The target is the DUF3718 domain-containing protein from Bowmanella.

Target sequence: MLALKKLTCALVLCSPLYVSAKPLYVPTDDSIGTRLCVSAAMDIPIRFHRLQQHSGLTLSYIAKELRCNGESIGDFAYEAGNTYVAKRLNRHNPKATYTEIKDIAKQKDADKEKIIHVSGS

Starting minibinder: ENNFYVKIRVLLGDDISIVLFKYKNKDKVEIEYKDYNGKILKKSERKEGLSPKKLKQVKKLMKKQLKSKSKREFSRYEYVNGKLIRVN

Predicted structure:
Amino acid sequence: MLALKKLTCALVLCSPLYVSAKPLYVPTDDSIGTRLCVSAAMDIPIRFHRLQQHSGLTLSYIAKELRCNGESIGDFAYEAGNTYVAKRLNRHNPKATYTEIKDIAKQKDADKEKIIHVSGS
Amino acid sequence: ENNFYVKIRVLLGDDISIVLFKYKNKDKVEIEYKDYNGKILKKSERKEGLSPKKLKQVKKLMKKQLKSKSKREFSRYEYVNGKLIRVN
């Protein structure tokens, strides 16, 4: 009797093993603007903050003026899923607005790796 | 101040996003199609778009968000049974 219950639990666990691929963000140059953009997309908040302070640029200036692939750095970070960094940046950008809509027929290849080339200016 | 705008990004599967901009002081919605690298796609490179019904729903959401001038938070929506449902 107990063996049947164990087999049922095992079958349930098989369902959640897949994971969607996440983009890799690769800089196109070694400028401080590009490094800030990559960090905003991929780094935990303390690492981004440390880089921002090292840059000598204020968070307000970066939030308002730095473009990452043509978007504000706060929007870029949000699209990358770095929501804490994005929220901090967007507090300083009065033109920010951030609504994402998924119109997904189906997620495709979970194994497919996406590489996003980043240019910061 | 009247340069305030709403930006909505619509993810069309894995490969393409549509970014819609509505400025408070402009009548029309500006639309960009981008691939996953952020490259702006030409008309010949666009394989999908929003249906007229879905586009109308997005524009309605944009109008609602333009009226809300207080601090904005990130929001995520999905189409569920033909309706936009907030999921965060």
């Amino acid at each position: 009797m107990l063996a049947l219950k164990k087999l049922t639990c095992a079958l349930v666990l098989c369902s959640p093993l897949y994971v969607s691929a996440k983009p890799l963000y690769v800089p196109t140059d070694d400028s401080i603007g590009t490094r800030l953009c990559v960090s905003a997309a991929m780094d935990i908040p303390i690492r981004f903050h440390r880089l921002q302070q090292h840059s000598g640029l204020t968070l307000s200036y970066i939030a308002k003026e730095l473009r990452c692939n043509g978007e504000s750095i706060g929007d870029f970070a949000y699209e990358a899923g770095n929501t804490y960094v994005a929220k901090r940046l967007n507090r300083h950008n009065p033109k920010a607005t951030y609504t994402e809509i998924k119109d997904i027929a189906k997620q495709k290849d979970a194994d497919k790796e996406k590489i996003i080339h980043v240019s910061g200016s | 101040e009247n340069n305030f705008y709403v930006k909505i990004r619509v993810l069309l599967g894995d490969d393409i996003s549509i970014v819609l901009f509505k400025y408070k002081n402009k009548d029309k919605v500006e639309i960009e199609y981008k691939d996953y690298n952020g490259k702006i796609l030409k008309k010949s490179e666009r394989k999908e778009g929003l249906s007229p019904k879905k586009l109308k729903q997005v524009k309605k959401l944009m109008k609602k968000q333009l009226k809300s001038k207080s601090k904005r938070e990130f929001s995520r929506y999905e189409y569920v049974n033909g309706k936009l449902i907030r999921v965060n």

Every structure here, and every verdict on whether a swap helps, hurts or leaves binding alone, comes from computation rather than measurement.

## Variant 1: N37→Y

We begin in a binder loop, where N37 hydrogen-bonds to target N69 and the backbone of H117. With tyrosine there, the model finds binding less likely. It cannot place this variant reliably, so we can only guess that the ring is too bulky. The starting design remains our incumbent.

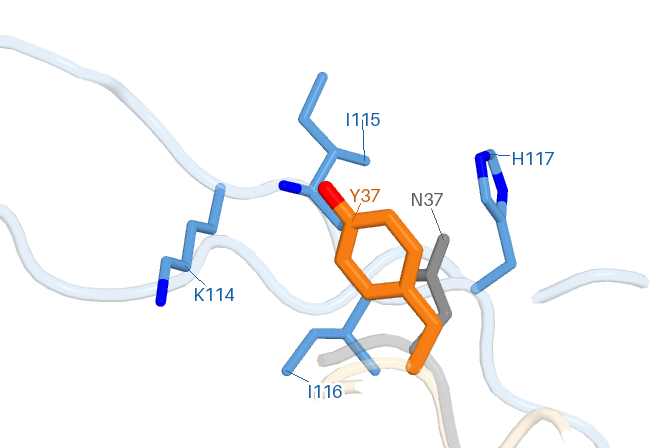
N37→Y overlaid on the earlier pose, with the old side chain gray, the new one orange, and target K114, I115, I116 and H117 blue. Here and below, any dashes link polar atoms that lie close in one sampled model; a bond that most other predictions lack is treated as absent in the text.

## Variant 2: R9→L

On the binder's first strand, R9 pairs its backbone with target T99 and I101 and forms a salt bridge with E79. Leucine lowers the predicted chance of binding. No dependable structure emerges, but losing the charge opposite E79 is a plausible cause.

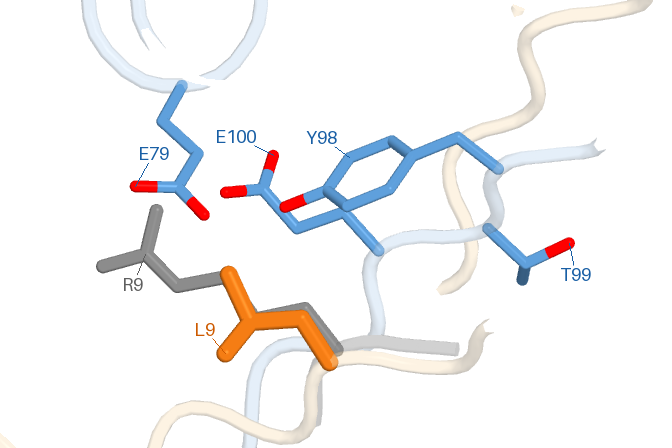
R9→L beside target E79, Y98, T99 and E100.

## Variant 3: N3→D and E73→Q

Binder N3, in a loop, has no regular partner, while E73, on the fourth strand, grazes target Y98. This pair is more likely to bind, by the model, and becomes the incumbent.

D3 forms a salt bridge with target K95, and Q73 rests against T97 and pairs backbones with Y98. Binder R72 also gains contact with target N90 and P94, though binder D14 loses a hydrogen bond. Either charge matching or longer strand pairing could explain the gain.

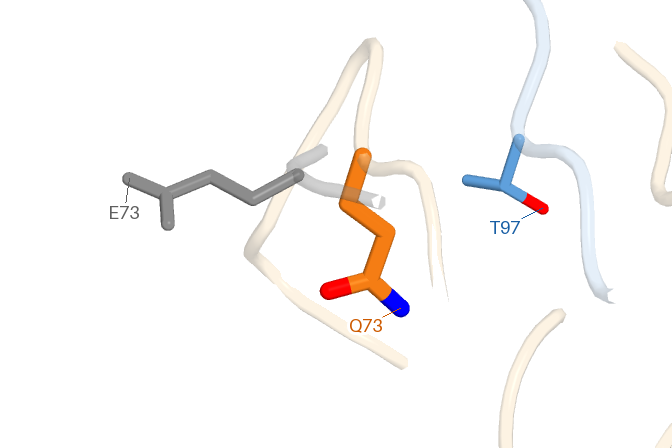
E73→Q next to target T97.

## Variant 4: N37→H and R76→Y

Binder N37 bonds to target N69 and H117, while binder R76 lies against Y78, hydrogen-bonds to it and bridges to E100. Binding becomes far less likely in the model. Without a trustworthy complex, we may suspect the lost arginine charge but cannot separate the swaps.

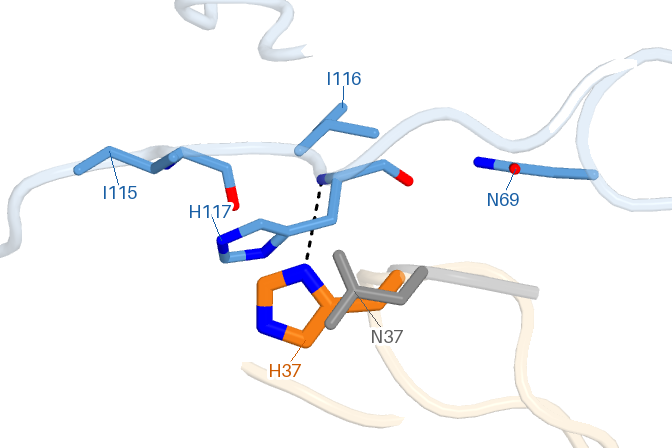
N37→H near target N69, I115, I116 and H117.

## Variant 5: R9→F and L11→Y

In the incumbent, R9 bridges to target E79 and E100, and L11 leans on target E100 and K102. The model rates the doubly aromatic variant much less likely to bind. Its placement is uncertain, though removing a positive charge from an acidic patch may again be costly.

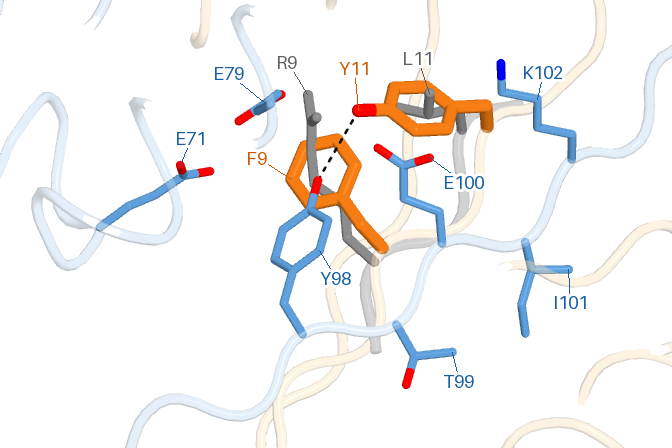
R9→F and L11→Y among target E71, E79, Y98, E100 and K102.

## Variant 6: L12→D

Further along the first strand, binder L12 only brushes target K106. Aspartate makes predicted binding far less likely. An acid might seem to suit a nearby lysine, and we have no reliable geometry to explain the drop.

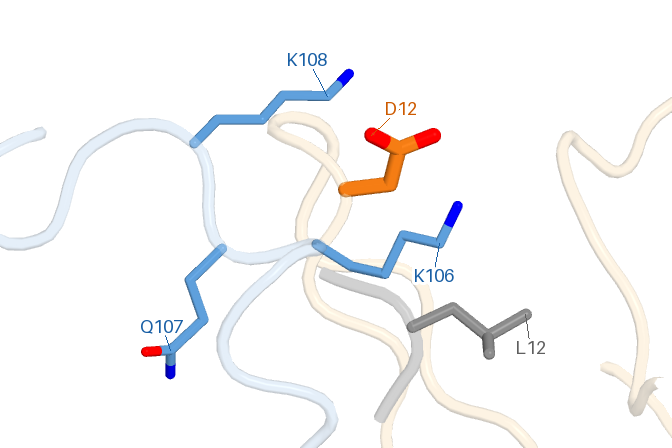
L12→D superimposed on the earlier pose, near target K106, Q107 and K108.

## Variant 7: L12→K

Now the same leucine, at the fringe of target K106, takes a positive charge. This too is far less likely to bind, by the model, and yields no convincing complex. Since both charges fare badly, leucine's hydrophobic character may support the binder's own structure.

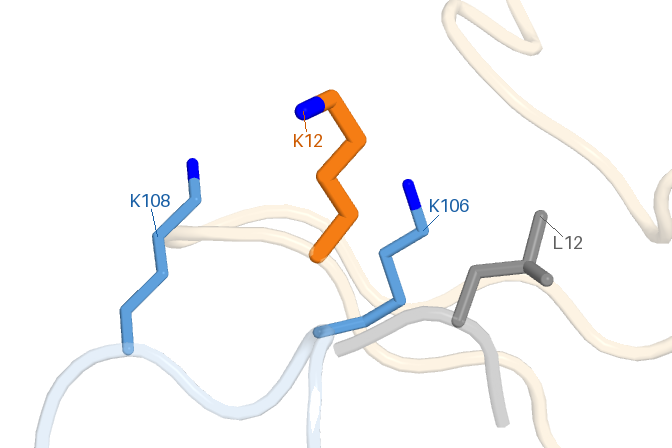
L12→K superimposed on the earlier pose, near target K106 and K108.

## Variant 8: Y5→S and G13→I

Binder Y5 sits against target A96 and pairs backbones with T97, while G13 skims target K106 and Q107. The modelled likelihood of binding falls. S5 keeps the backbone bond but loses A96, I13 meets K106, and binder R72 leaves target N90 and P94. Perhaps the lost packing outweighs the new.

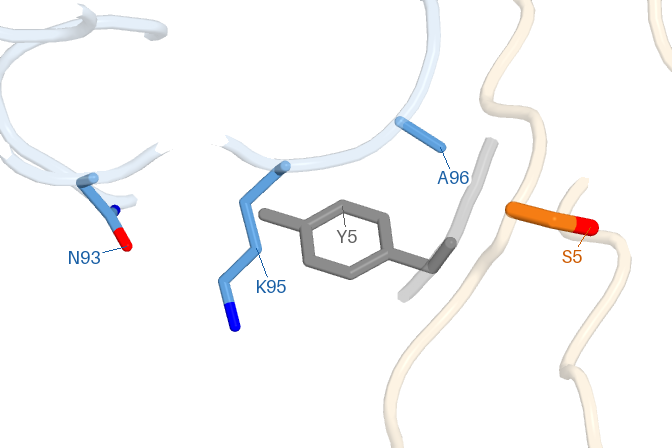
Y5→S alongside target N93, K95 and A96.

## Variant 9: E1→A and K7→R

Binder E1 forms a salt bridge with target K95, and first-strand K7 does so with target E71 and D75. The variant comes out less likely to bind, by the model. R7 keeps its bridges and adds E79 and a hydrogen bond to Y98, but A1 lets go of K95. That loss may dominate, although neither swap is tested alone.

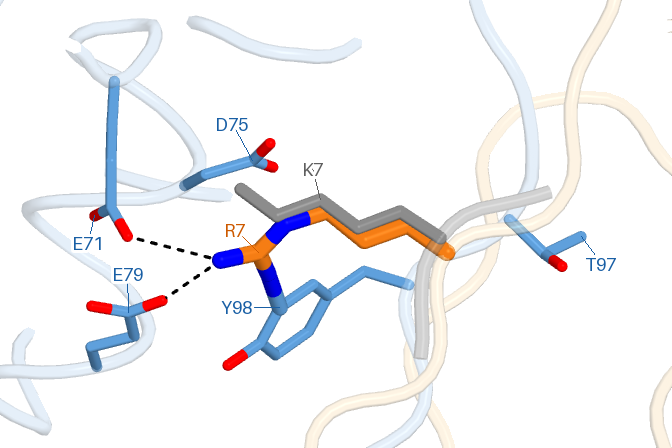
K7→R facing target E71, D75, E79, T97 and Y98.

## Variant 10: L11→F

Binder L11 lies over target E100 and K102, its backbone paired with I101 and D103. With phenylalanine, the model finds binding far more likely, and we have a new incumbent.

F11 keeps those contacts and also reaches target E79. Binder R9 trades its E100 bridge for E71, and binder N37 loses its bond to N69. The larger, flat ring probably covers the carbon stems of the target's charged side chains more fully.

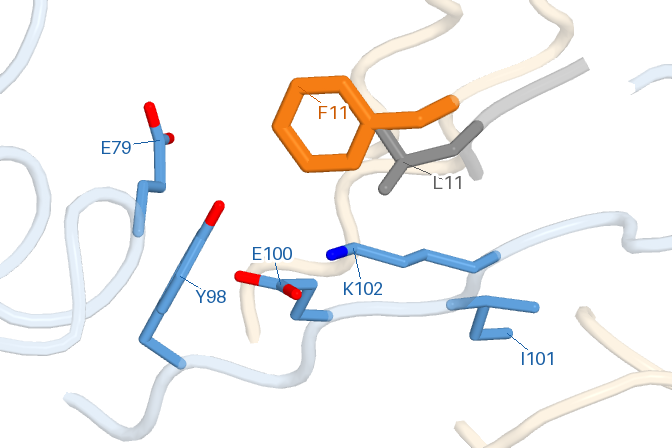
L11→F against target E79, Y98, E100, I101 and K102.

## Variant 11: N88→D

At the binder's C-terminus, N88 hydrogen-bonds to target Y78. Aspartate raises the predicted likelihood of binding and joins the incumbent. Yet D88 hardly reaches Y78, so direct contacts don't explain the gain. Its charge might help position a basic neighbour.

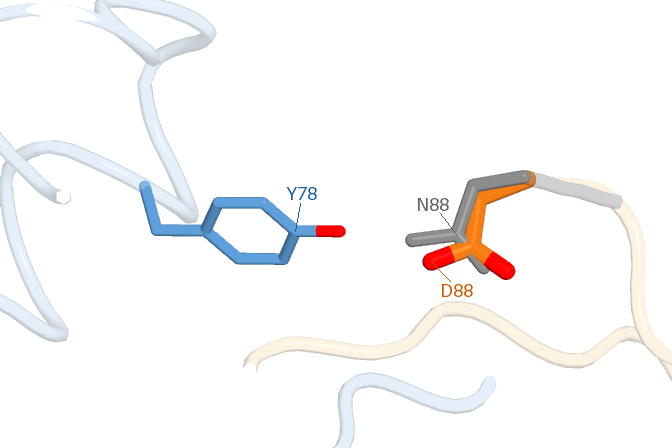
N88→D beside target Y78.

## Variant 12: R9→Q and R72→E

Binder R9 now bridges target E71 and E79, while loop residue R72 just grazes target T97. Together these swaps leave the design far less likely to bind, by the model. No arrangement is reliable, but the shift toward negative charge plausibly suits the acidic patch poorly.

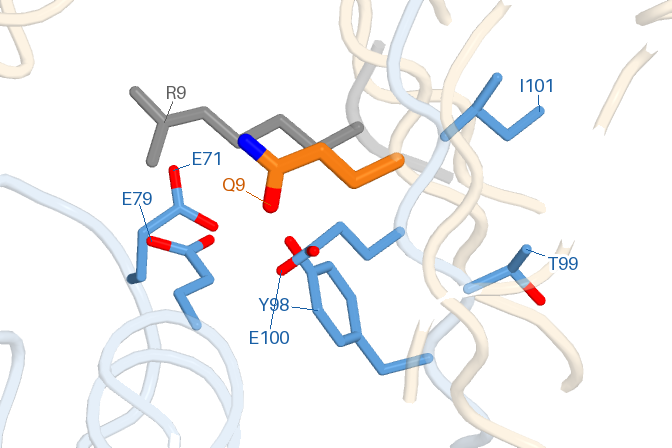
R9→Q overlaid on the earlier pose, among target E71, E79, Y98 and E100.

## Variant 13: V6→Y and F11→L

Binder V6 has only glancing contact with target T97, and F11 covers target E79, E100 and K102. The computed chance of binding drops sharply. Y6 gains packing with T97 and T99 and a hydrogen bond to T99, but L11 misses E79, and binder K7 loses its E71 bridge. Having seen phenylalanine help by itself, we can reasonably suspect its removal.

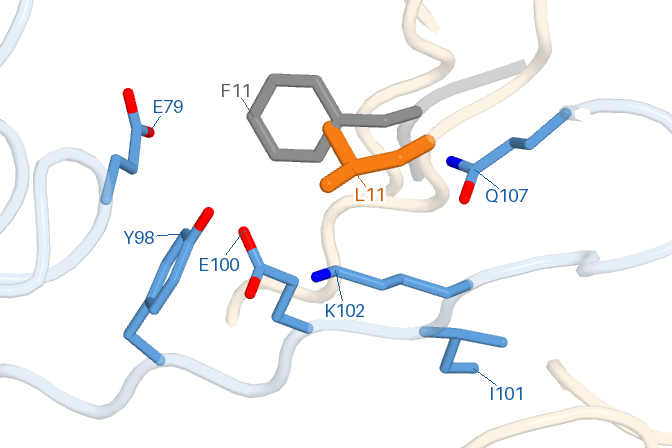
F11→L near target E79, E100, K102 and Q107.

## Variant 14: N37→T and S75→W

Binder N37 currently bonds to target N69 and H117. On the fourth strand, S75 pairs backbones with target Y98 and E100 and hydrogen-bonds to T99. By the model, binding is less likely. T37 loses its bonds, while W75 keeps the pairing but merely rests on T99. New contacts from binder Y36 and Q73 apparently cannot compensate.

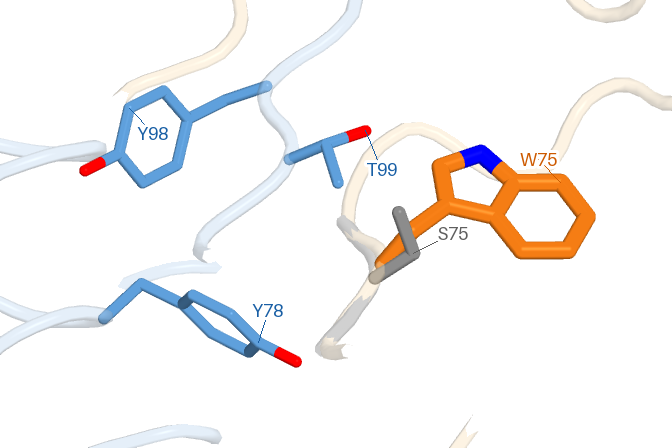
S75→W with target Y78, Y98 and T99.

## Variant 15: D15→H and F74→W

Binder D15 has no lasting partner, whereas F74 nestles among target G74, Y78, A86, K87, N90 and Y98. The model judges this variant less likely to bind. H15 stays unengaged, and W74 gains a hydrogen bond to target D75 but loses G74. The pocket may prefer the smaller ring, though H15 could matter indirectly.

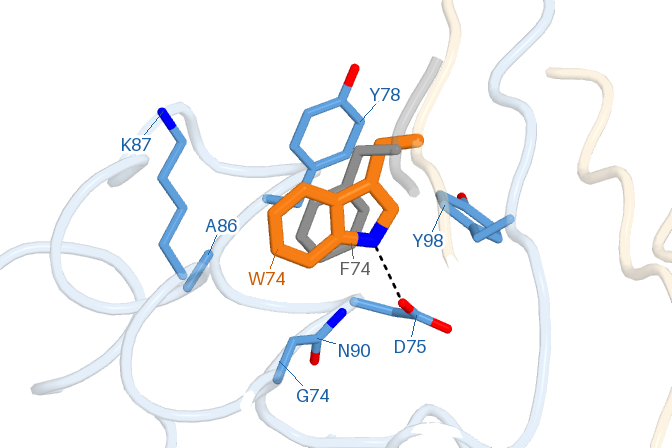
F74→W among target G74, D75, Y78, A86, K87, N90 and Y98.

## Variant 16: D88→L

Binder D88 makes only faint contact with target Y78. Put leucine there, and predicted binding becomes much less likely. L88 is just as peripheral, but binder R76 loses its hold on Y78 and sits near the like charge of target K102. This suggests that the aspartate helps orient R76.

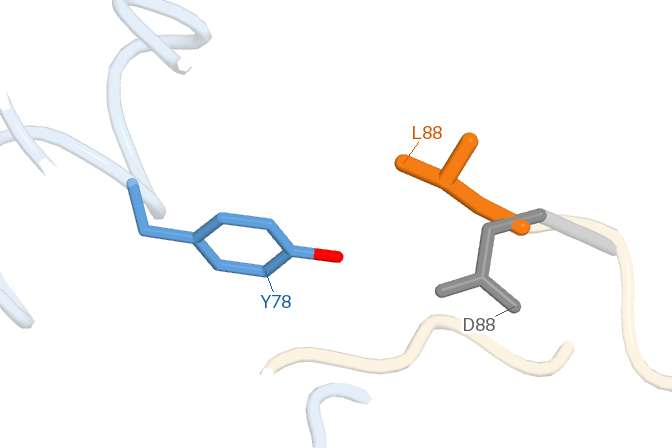
D88→L beside target Y78.

## Variant 17: R9→N and F74→W

Binder R9 bridges target E71 and E79, and F74 fills the pocket beside target Y78. This combination is far less likely to bind, by the model. N9 hydrogen-bonds to E79 and Y98 but forms no salt bridges, binder K7 loses E71, and W74 again trades G74 for D75. The fall exceeds that of the other W74 variant, pointing tentatively to the missing arginine.

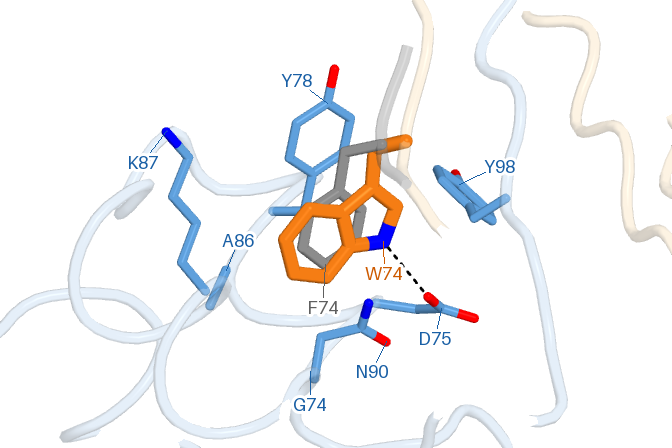
F74→W surrounded by target G74, D75, Y78, A86, K87, N90 and Y98.

## What the predictions favor

The best design carries N3→D, L11→F, E73→Q and N88→D, and the model finds it far more likely to bind than the start.

Final sequence: ENDFYVKIRVFLGDDISIVLFKYKNKDKVEIEYKDYNGKILKKSERKEGLSPKKLKQVKKLMKKQLKSKSKRQFSRYEYVNGKLIRVD

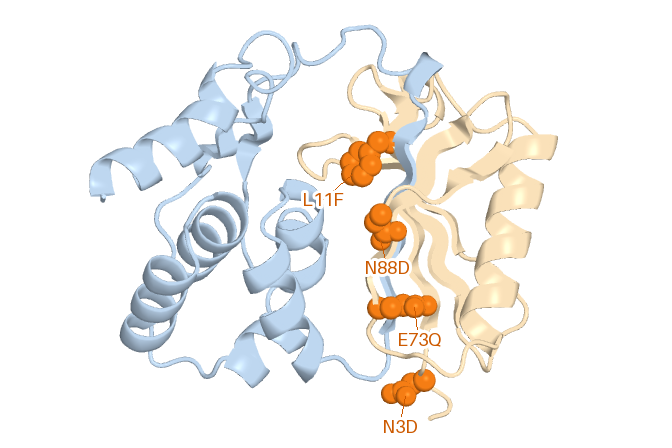
The whole final complex, with the target pale blue, the binder pale orange and the changed side chains as orange spheres.

The predictions favor a binder whose first and fourth strands pair with either edge of the target strand around T97 to D103. On that frame, they favor positive side chains at binder positions 7 and 9, facing target E71, D75 and E79, and at 76, facing E100. Phenylalanine suits position 11, over target E79, E100 and K102, and position 74, in the pocket beside Y78.

Around the edges, they favor asparagine at 37, leucine at 12, aspartate at 88, and D3 together with Q73. They argue against removing R9, charging position 12 or putting leucine at 88, so even residues that scarcely meet this target need care.